# Interface edits to a minibinder against a GntR family regulator

The starting design is a 69-residue, three-helix minibinder set against a largely helical surface of a bacterial GntR family transcriptional regulator, possibly a single domain of it.

Target: LYTMQTLSIIEGAATALSAPLIGPADVARARAVNAEMRDCLTHFDPVRFTQLNQDFHSVLFEHCPNPHILDLVHRGWNRLASLRSSTFRFAPGRAHESVDEHEELLQLIESGAGADEIERAA

Starting design: QSHNFYEYLDELGKRLSKVLKKARKKGMSEEEIKKALAEAFAEFTGDEDDSAQSDVLGRFALRLAELNQ

Backbone model:
Amino acid sequence: LYTMQTLSIIEGAATALSAPLIGPADVARARAVNAEMRDCLTHFDPVRFTQLNQDFHSVLFEHCPNPHILDLVHRGWNRLASLRSSTFRFAPGRAHESVDEHEELLQLIESGAGADEIERAA
Amino acid sequence: QSHNFYEYLDELGKRLSKVLKKARKKGMSEEEIKKALAEAFAEFTGDEDDSAQSDVLGRFALRLAELNQ
């Protein structure tokens, strides 16, 4: 059982399905959340950072037309939230990388990148 | 409750892996395999009709099936 890998695959699918339906207002909302994540790095709080990360991805998944994939994403997040907070606590470099990766993902979505590219970036 | 979710994911992966094995033995094309896997995913989750986005679902289901080989 590869739970983290399975959830990563599911999250990628959710983002790829949602991307064609994401508009400029959605991108602006996600970018604002990512800016809060970047600010959070200054007085780092792993629990708050994990919540902001979920908020960021929730904006991107909002338009996913498959409710079962969304259900799997949300159930996985509910199970792993405290583990992810602990991980950021001991590996804060991953938090910095996540913020940069989010901006790259938003740029791909804005450019109209294909589903395959978006799945990989997510 | 988390064990129930993990069991759910395990059952999904095994179901998709079986479909992949059968499809490959039949010599199905990659497009046919992805369609069969997307249908298996929809059936497993109880979804009645969402085949409009089958390419993403097909790749997703294929990745899950291969992870469980």
């Amino acid at each position: 059982l590869y739970t983290m890998q399975t959830l990563s695959i599911i999250e990628g699918a959710a983002t790829a399905l949602s991307a064609p339906l994401i508009g400029p207002a959605d991108v602006a909302r996600a970018r604002a959340v990512n800016a809060e994540m970047r600010d959070c790095l200054t007085h780092f709080d792993p629990v708050r950072f994990t919540q902001l990360n979920q908020d960021f991805h929730s904006v991107l998944f909002e338009h996913c037309p498959n409710p079962h994939i969304l259900d799997l994403v949300h159930r996985g997040w509910n199970r792993l939230a405290s583990l992810r907070s602990s991980t950021f606590r001991f590996a804060p470099g991953r938090a910095h990388e996540s913020v940069d990766e989010h901006e790259e993902l938003l740029q791909l979505i804005e450019s109209g990148a294909g589903a395959d590219e978006i799945e990989r970036a997510a | 409750q988390s064990h129930n979710f993990y069991e759910y994911l395990d059952e999904l992966g095994k179901r998709l892996s079986k479909v992949l094995k059968k499809a490959r033995k039949k010599g199905m094309s990659e497009e046919e395999i992805k369609k069969a896997l997307a249908e298996a995913f929809a059936e497993f989750t109880g979804d009645e009709d969402d085949s409009a986005q089958s390419d993403v679902l097909g790749r997703f289901a294929l990745r899950l099936a291969e992870l469980n080989q």

Binder helix 1 lies against target T3, T6, L7, L72 and the stretch from R75 to R79. Helix 2 and the following loop meet target N66, H68, I69 and L72. Helix 3 runs along the target's first helix and reaches its acidic D116 and E119.

All structures and outcomes here are computed, not measured. Each trial modifies the working design, the best so far, and is compared with it.

## 1. F5A, L64P and L67R

Binder F5 rests against target L7, L72, R75, G76 and R79, while L64 meets target T6 and I9, and L67 meets target Y2, Q5 and T6. The variant is predicted to be a much weaker binder and is set aside. No reliable bound arrangement emerges. Losing a broad ring, putting proline in a helix and introducing a charge could each contribute.

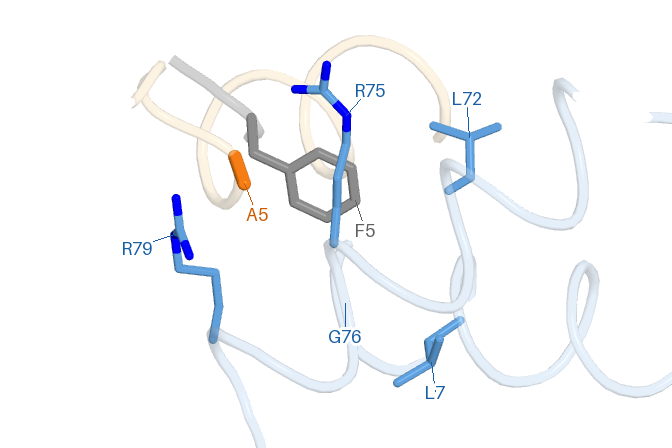
Binder F5A near target L7, L72, R75, G76 and R79, with the old side chain gray, the new one orange and target residues blue. Only one of the repeated predictions is pictured each time, with dashes for its possible hydrogen bonds; the text goes by what most predictions agree on, which may be fewer bonds.

## 2. R15E, E30R and L67V

Binder R15 and E30 have no lasting target contact, whereas L67 touches target Y2, Q5 and T6. One would expect this variant to bind more weakly, and it is dropped. V67 no longer reaches target T6, and helix 1 loses contacts with target L7 and R79. Valine's shorter reach may matter, but so may the charge reversals.

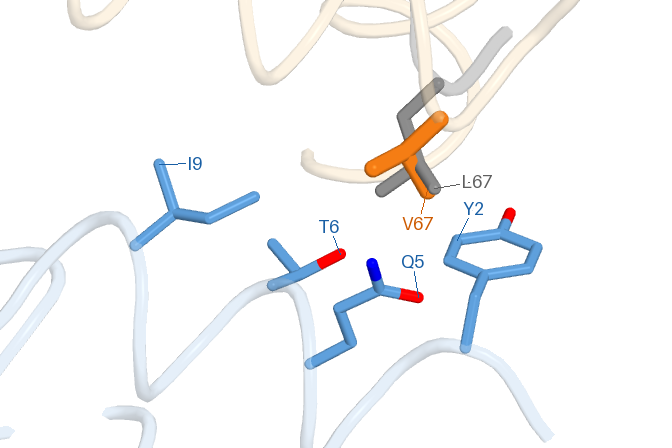
Binder L67V with target Y2, Q5, T6 and I9.

## 3. Y6F

Binder Y6 leans on target T3. The edit is predicted to roughly preserve binding, and the working design stands. F6 touches target T3 and R79, and binder S2 gains a backbone hydrogen bond with R79. The tyrosine hydroxyl appears dispensable here.

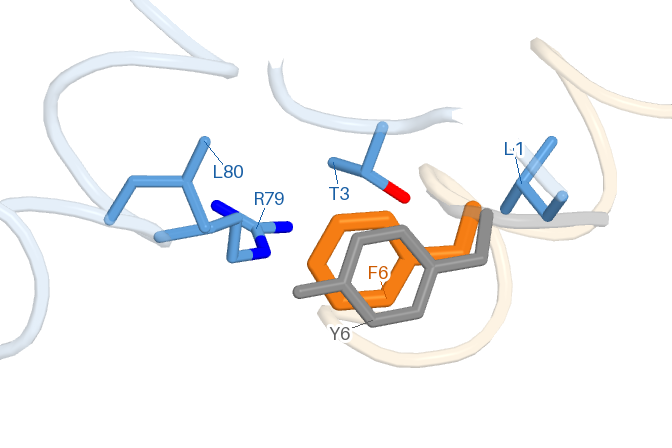
Binder Y6F with target L1, T3, R79 and L80.

## 4. L9F and R63G

Binder L9 touches target T6, while R63 lies along target I9 and forms salt bridges with target D116 and E119. The modelled hold on the target is weaker, so neither edit stays. F9 meets target Y2 and L72 instead, G63 only grazes target I9, and helix 1 loses contacts with target L7 and R79. Either the missing salt bridges or the bulkier ring could be responsible.

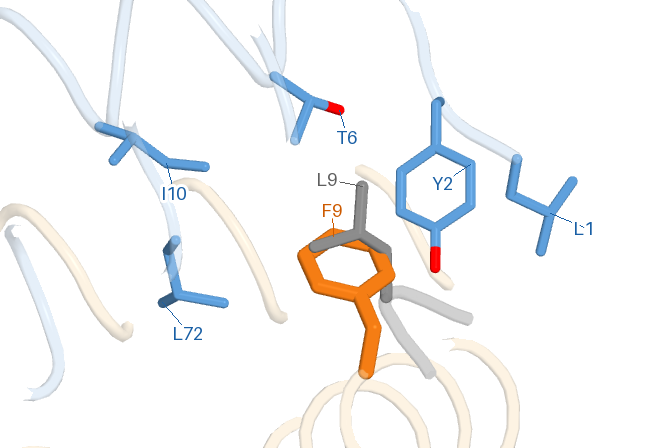
Binder L9F with target L1, Y2, T6, I10 and L72.

## 5. Q53F

Binder Q53, in the loop before helix 3, touches target L17. Predicted binding gets much worse, and glutamine stays. The complex cannot be modelled with confidence, so contacts offer no explanation. A rigid, nonpolar ring may fit this loop poorly.

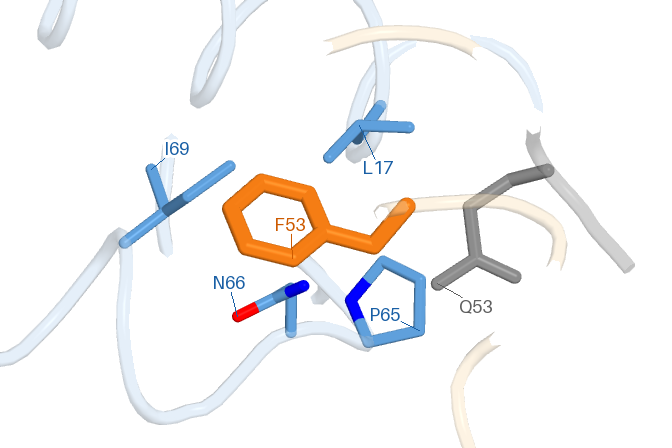
Binder Q53F laid onto the earlier design's pose, with target L17, P65, N66 and I69.

## 6. Q1R and F5M

Binder Q1 makes a backbone hydrogen bond with target R79, and F5 spans target L7, L72, R75, G76 and R79. The variant is predicted to be about equally effective and is not adopted. R1 has no stable contact, and M5 keeps only target R75. Gains elsewhere, including a hydrogen bond from binder Q53 to target N66, may offset these and other losses.

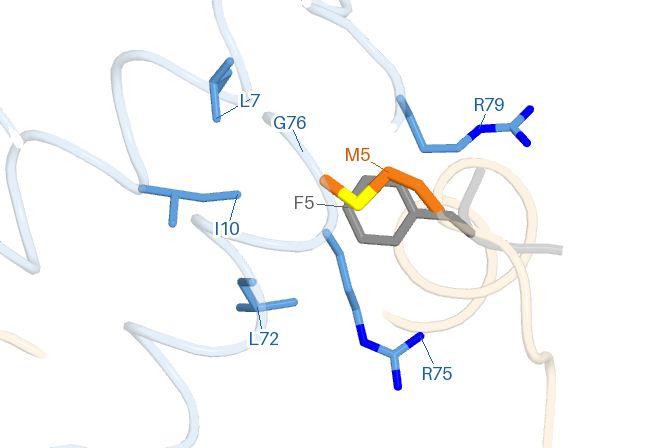
Binder F5M with target L7, I10, L72, R75, G76 and R79.

## 7. R59Y

Binder R59 touches target D116 and forms a salt bridge with target E119. One would expect the variant to bind more tightly, and it becomes the working design. Y59 lies against both acidic residues, although helix 1 loses some contact with target L7 and R79. The ring may cover these side chains more usefully than a flexible arginine, with binder R63 still nearby to supply positive charge.

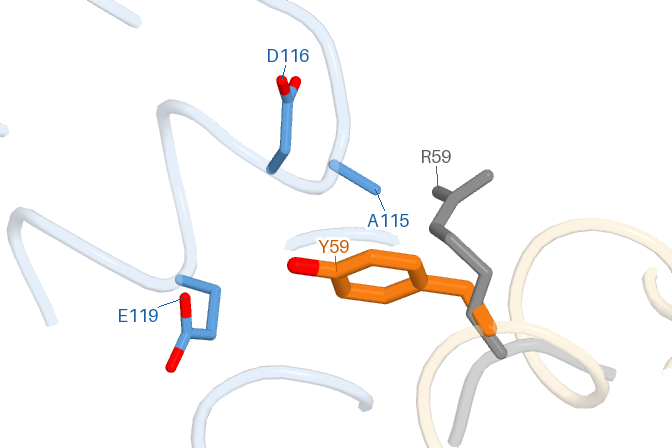
Binder R59Y with target A115, D116 and E119.

## 8. L67A

Binder L67, near the end of helix 3, contacts target Y2, Q5 and T6. The edit is predicted to loosen binding greatly and is discarded. No dependable pose results. In this particular background, leucine may be needed to seat the helix end.

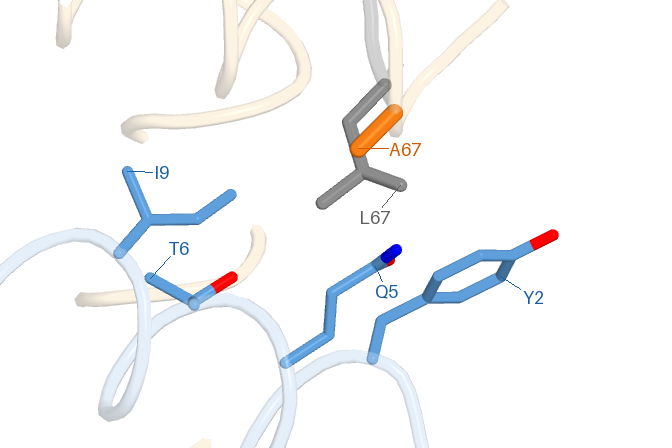
Binder L67A with target Y2, Q5, T6 and I9.

## 9. Y6F, E43K and L64I

In the working design, binder Y6 touches target T3 and L80, E43 has no persistent contact, and L64 meets target T6 and I9. The modelled hold is stronger, and all three edits are carried forward. F6 adds target R79, I64 keeps leucine's partners, and K43 makes no lasting contact. Binder L9 loses target T6. Finer nonpolar fit or altered charge may help, but Y6F alone made little difference earlier, and no single edit can be credited.

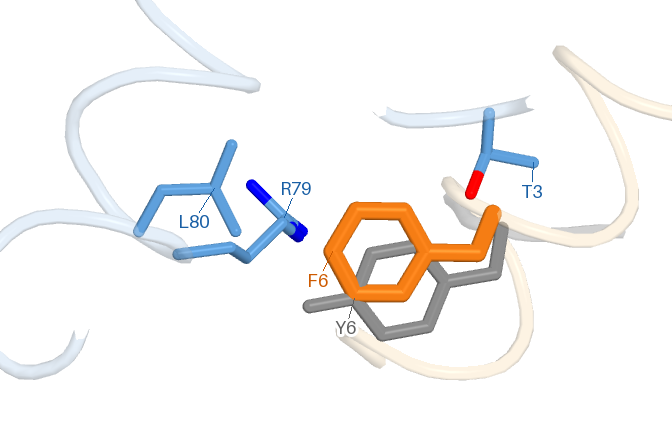
Binder Y6F with target T3, R79 and L80.

## 10. L9H, D10E and R63V

Binder L9 now touches target T3, which D10 only brushes, and R63 contacts target I9 and pairs with target E119. Predicted binding gets much worse, and the edits are dropped. The variant has no trustworthy placement. A polar ring at position 9 and loss of the salt bridge are both plausible costs.

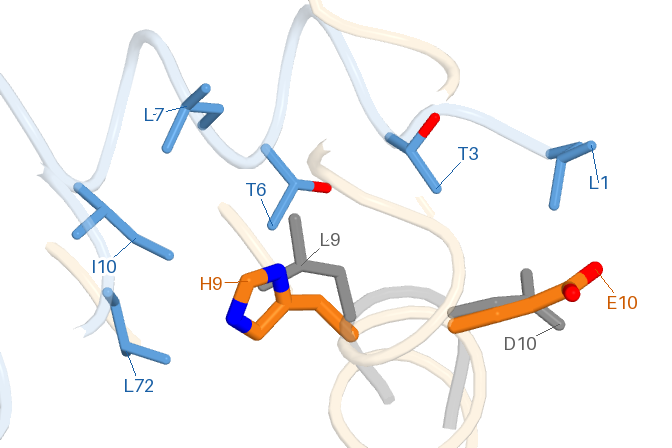
Binder L9H and D10E laid onto the earlier design's pose, with target L1, T3, T6, L7, I10 and L72.

## 11. F6H and L67F

Binder F6 sits against target T3, R79 and L80, and L67 against target Y2 and Q5. This variant is predicted to be a far weaker binder and is not kept. Its position on the target is uncertain. Histidine may be too polar beside target L80, or phenylalanine too bulky at position 67.

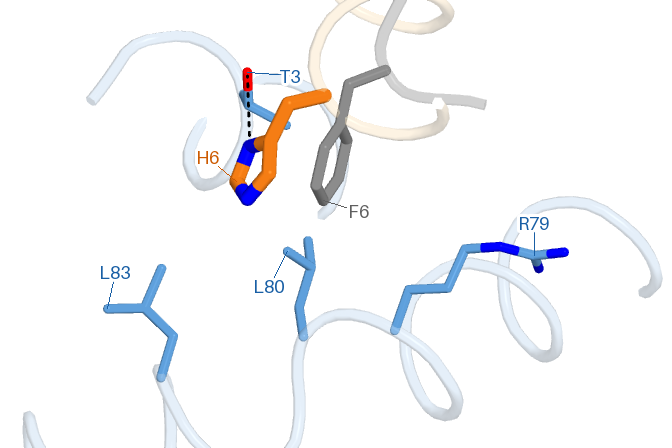
Binder F6H with target T3, R79, L80 and L83.

## 12. R63G, L67Y and N68H

Binder R63 engages target I9 and E119, L67 meets target Y2 and Q5, and N68 skims target Y2 and T6. One would expect much weaker binding, and the working design is unchanged. No convincing complex forms in the model. Glycine removes a salt bridge and tends to destabilize helices, while the added rings may crowd the helix end.

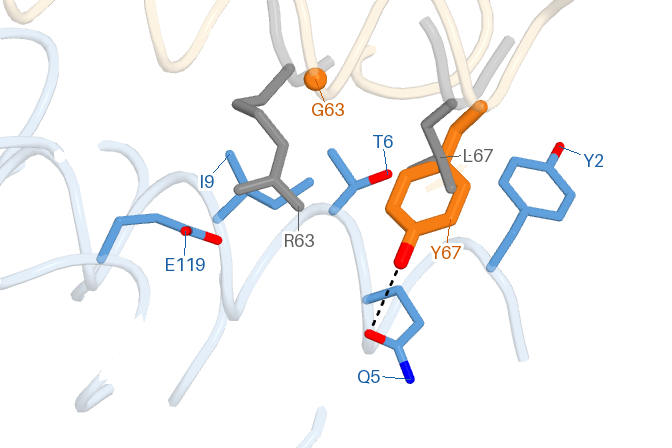
Binder L67Y and R63G with target Y2, Q5, T6, I9 and E119.

## 13. L9I and L67A

Binder L9 contacts target T3, and L67 contacts target Y2 and Q5. Together the edits are predicted to tighten binding, and both enter the working design. Binder I9 reaches target T3, T6 and L7, while A67 keeps only target Q5. Binder F5 and F6 also gain target L7, and Y59 gains a hydrogen bond to target E119.

L67A alone was very costly in trial 8, so its effect seems to depend on context. A better-seated helix 1 may make leucine unnecessary, though the edits from trial 9 could also contribute.

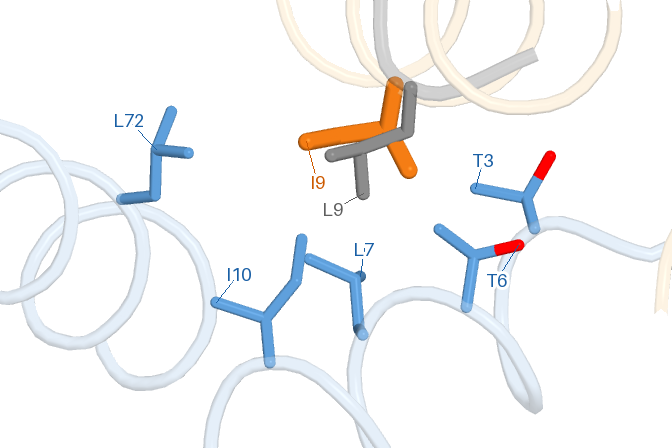
Binder L9I with target T3, T6, L7, I10 and L72.

## 14. F60N

Binder F60 covers target I9, G12, A13, A16, A115 and E119. The modelled hold is much weaker, and phenylalanine is retained. N60 keeps target I9 and A13 and hydrogen-bonds to target E119, while binder Y59 loses target D116. The target's small glycine and alanines probably leave a hollow that a ring fills, and a polar bond seems a poor substitute.

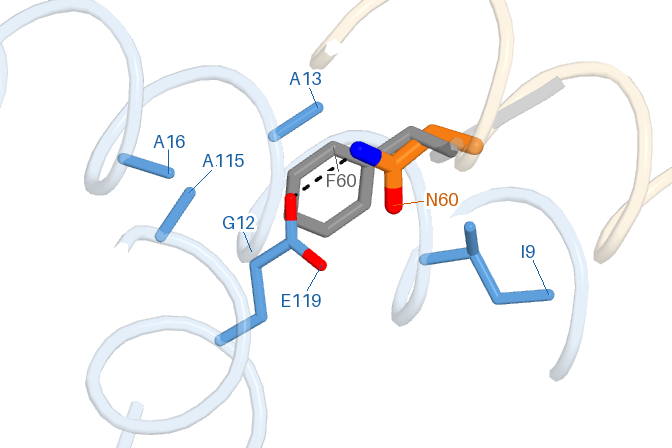
Binder F60N with target I9, G12, A13, A16, A115 and E119.

## 15. F6Y, Y8F and I64F

Binder F6 now contacts target T3, M4, L7, R79 and L80, while Y8 meets target L72, and I64 meets target T6 and I9. Predicted binding gets far worse, and none of the edits is kept. The binder cannot be placed reliably. Tyrosine at position 6 was tolerated earlier, so crowding by F64 is a reasonable suspect, though it is not tested alone.

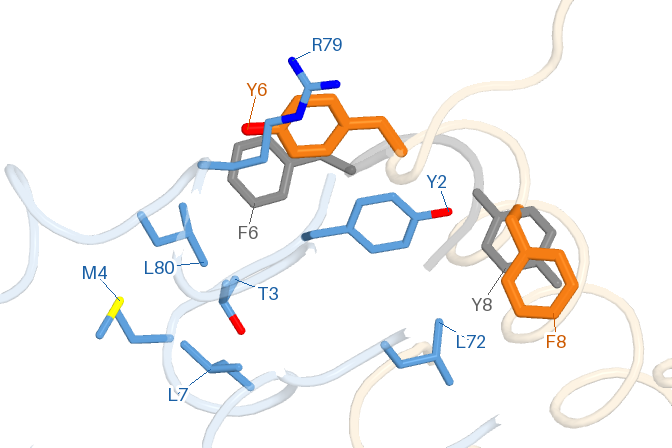
Binder F6Y and Y8F with target Y2, T3, M4, L7, L72, R79 and L80.

## 16. G46K

Binder G46, in the loop after helix 2, only grazes target H68. The variant is predicted to be a weaker binder, and glycine stays. K46 touches that histidine just as lightly, so contacts do not explain the result. The loop may need backbone angles that glycine adopts most easily.

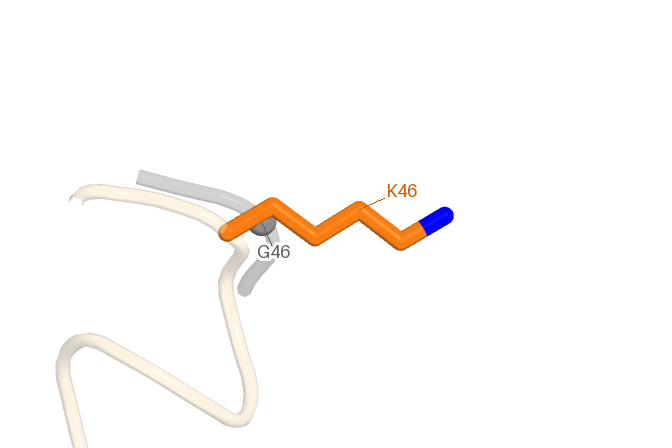
Binder G46K, with no target residue close enough to be drawn.

## 17. G46S, Y59K and Q69M

Binder G46 brushes target H68, Y59 lies against target D116 and hydrogen-bonds to target E119, and Q69 makes a backbone hydrogen bond with target Y2. One would expect far weaker binding, and the variant is set aside. S46 rests on target H68, K59 forms a salt bridge with target D116 but leaves E119, and M69 hardly reaches target Y2. Binder F60 also loses target A115. The new ion pair apparently cannot offset the combined losses.

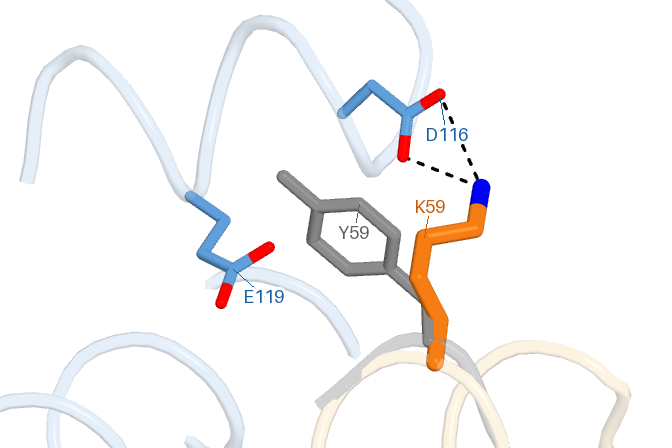
Binder Y59K with target D116 and E119.

## 18. F41L, Y59H and R63D

Binder F41 touches target I69, Y59 engages target D116 and E119, and R63 contacts target I9 and pairs with target E119. These edits are predicted to loosen binding greatly and are not retained. No credible bound pose remains. Aspartate would likely repel target E119, and the smaller side chains at 41 and 59 may add to the loss.

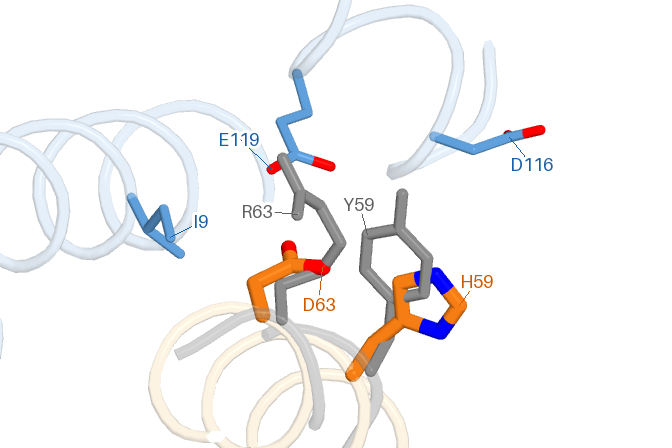
Binder R63D and Y59H laid onto the earlier design's pose, with target I9, D116 and E119.

## The final design

The best design comes from trial 13 and carries Y6F, L9I, E43K, R59Y, L64I and L67A. Its interface is modelled with confidence, and it is predicted to bind far better than the start.

Final design: QSHNFFEYIDELGKRLSKVLKKARKKGMSEEEIKKALAEAFAKFTGDEDDSAQSDVLGYFALRIAEANQ

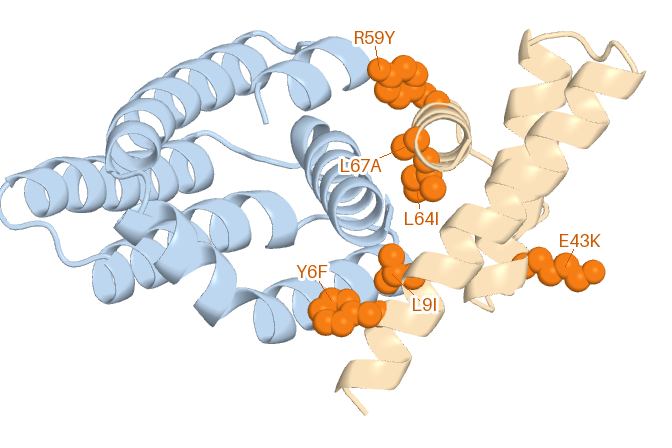
The final complex, with the target pale blue, the binder pale orange and side chains that differ from the start as orange spheres.

## What the target wants from a binder

The predictions favor nonpolar coverage from two helices. On binder helix 1, F5, F6 and I9 surround target L7 and extend to target T3, T6, L72, R79 and L80. Methionine at 5 and tyrosine at 6 appear tolerable in earlier backgrounds.

On helix 3, the predictions favor phenylalanine at 60 over the target's G12, A13 and A16, and an aliphatic residue at 64 against target T6 and I9. Target D116 and E119 suit tyrosine at binder position 59 alongside arginine at 63. Every variant lacking that arginine fares worse, although each carries other edits. Position 67 accepts alanine only in the later background.

Single edits argue against asparagine at binder position 60, phenylalanine at 53 and lysine in place of the loop glycine at 46. Combined edits suggest, less firmly, avoiding histidine at 6, rings at 9, 64 or 67, proline within helix 3 and negative charge facing target E119.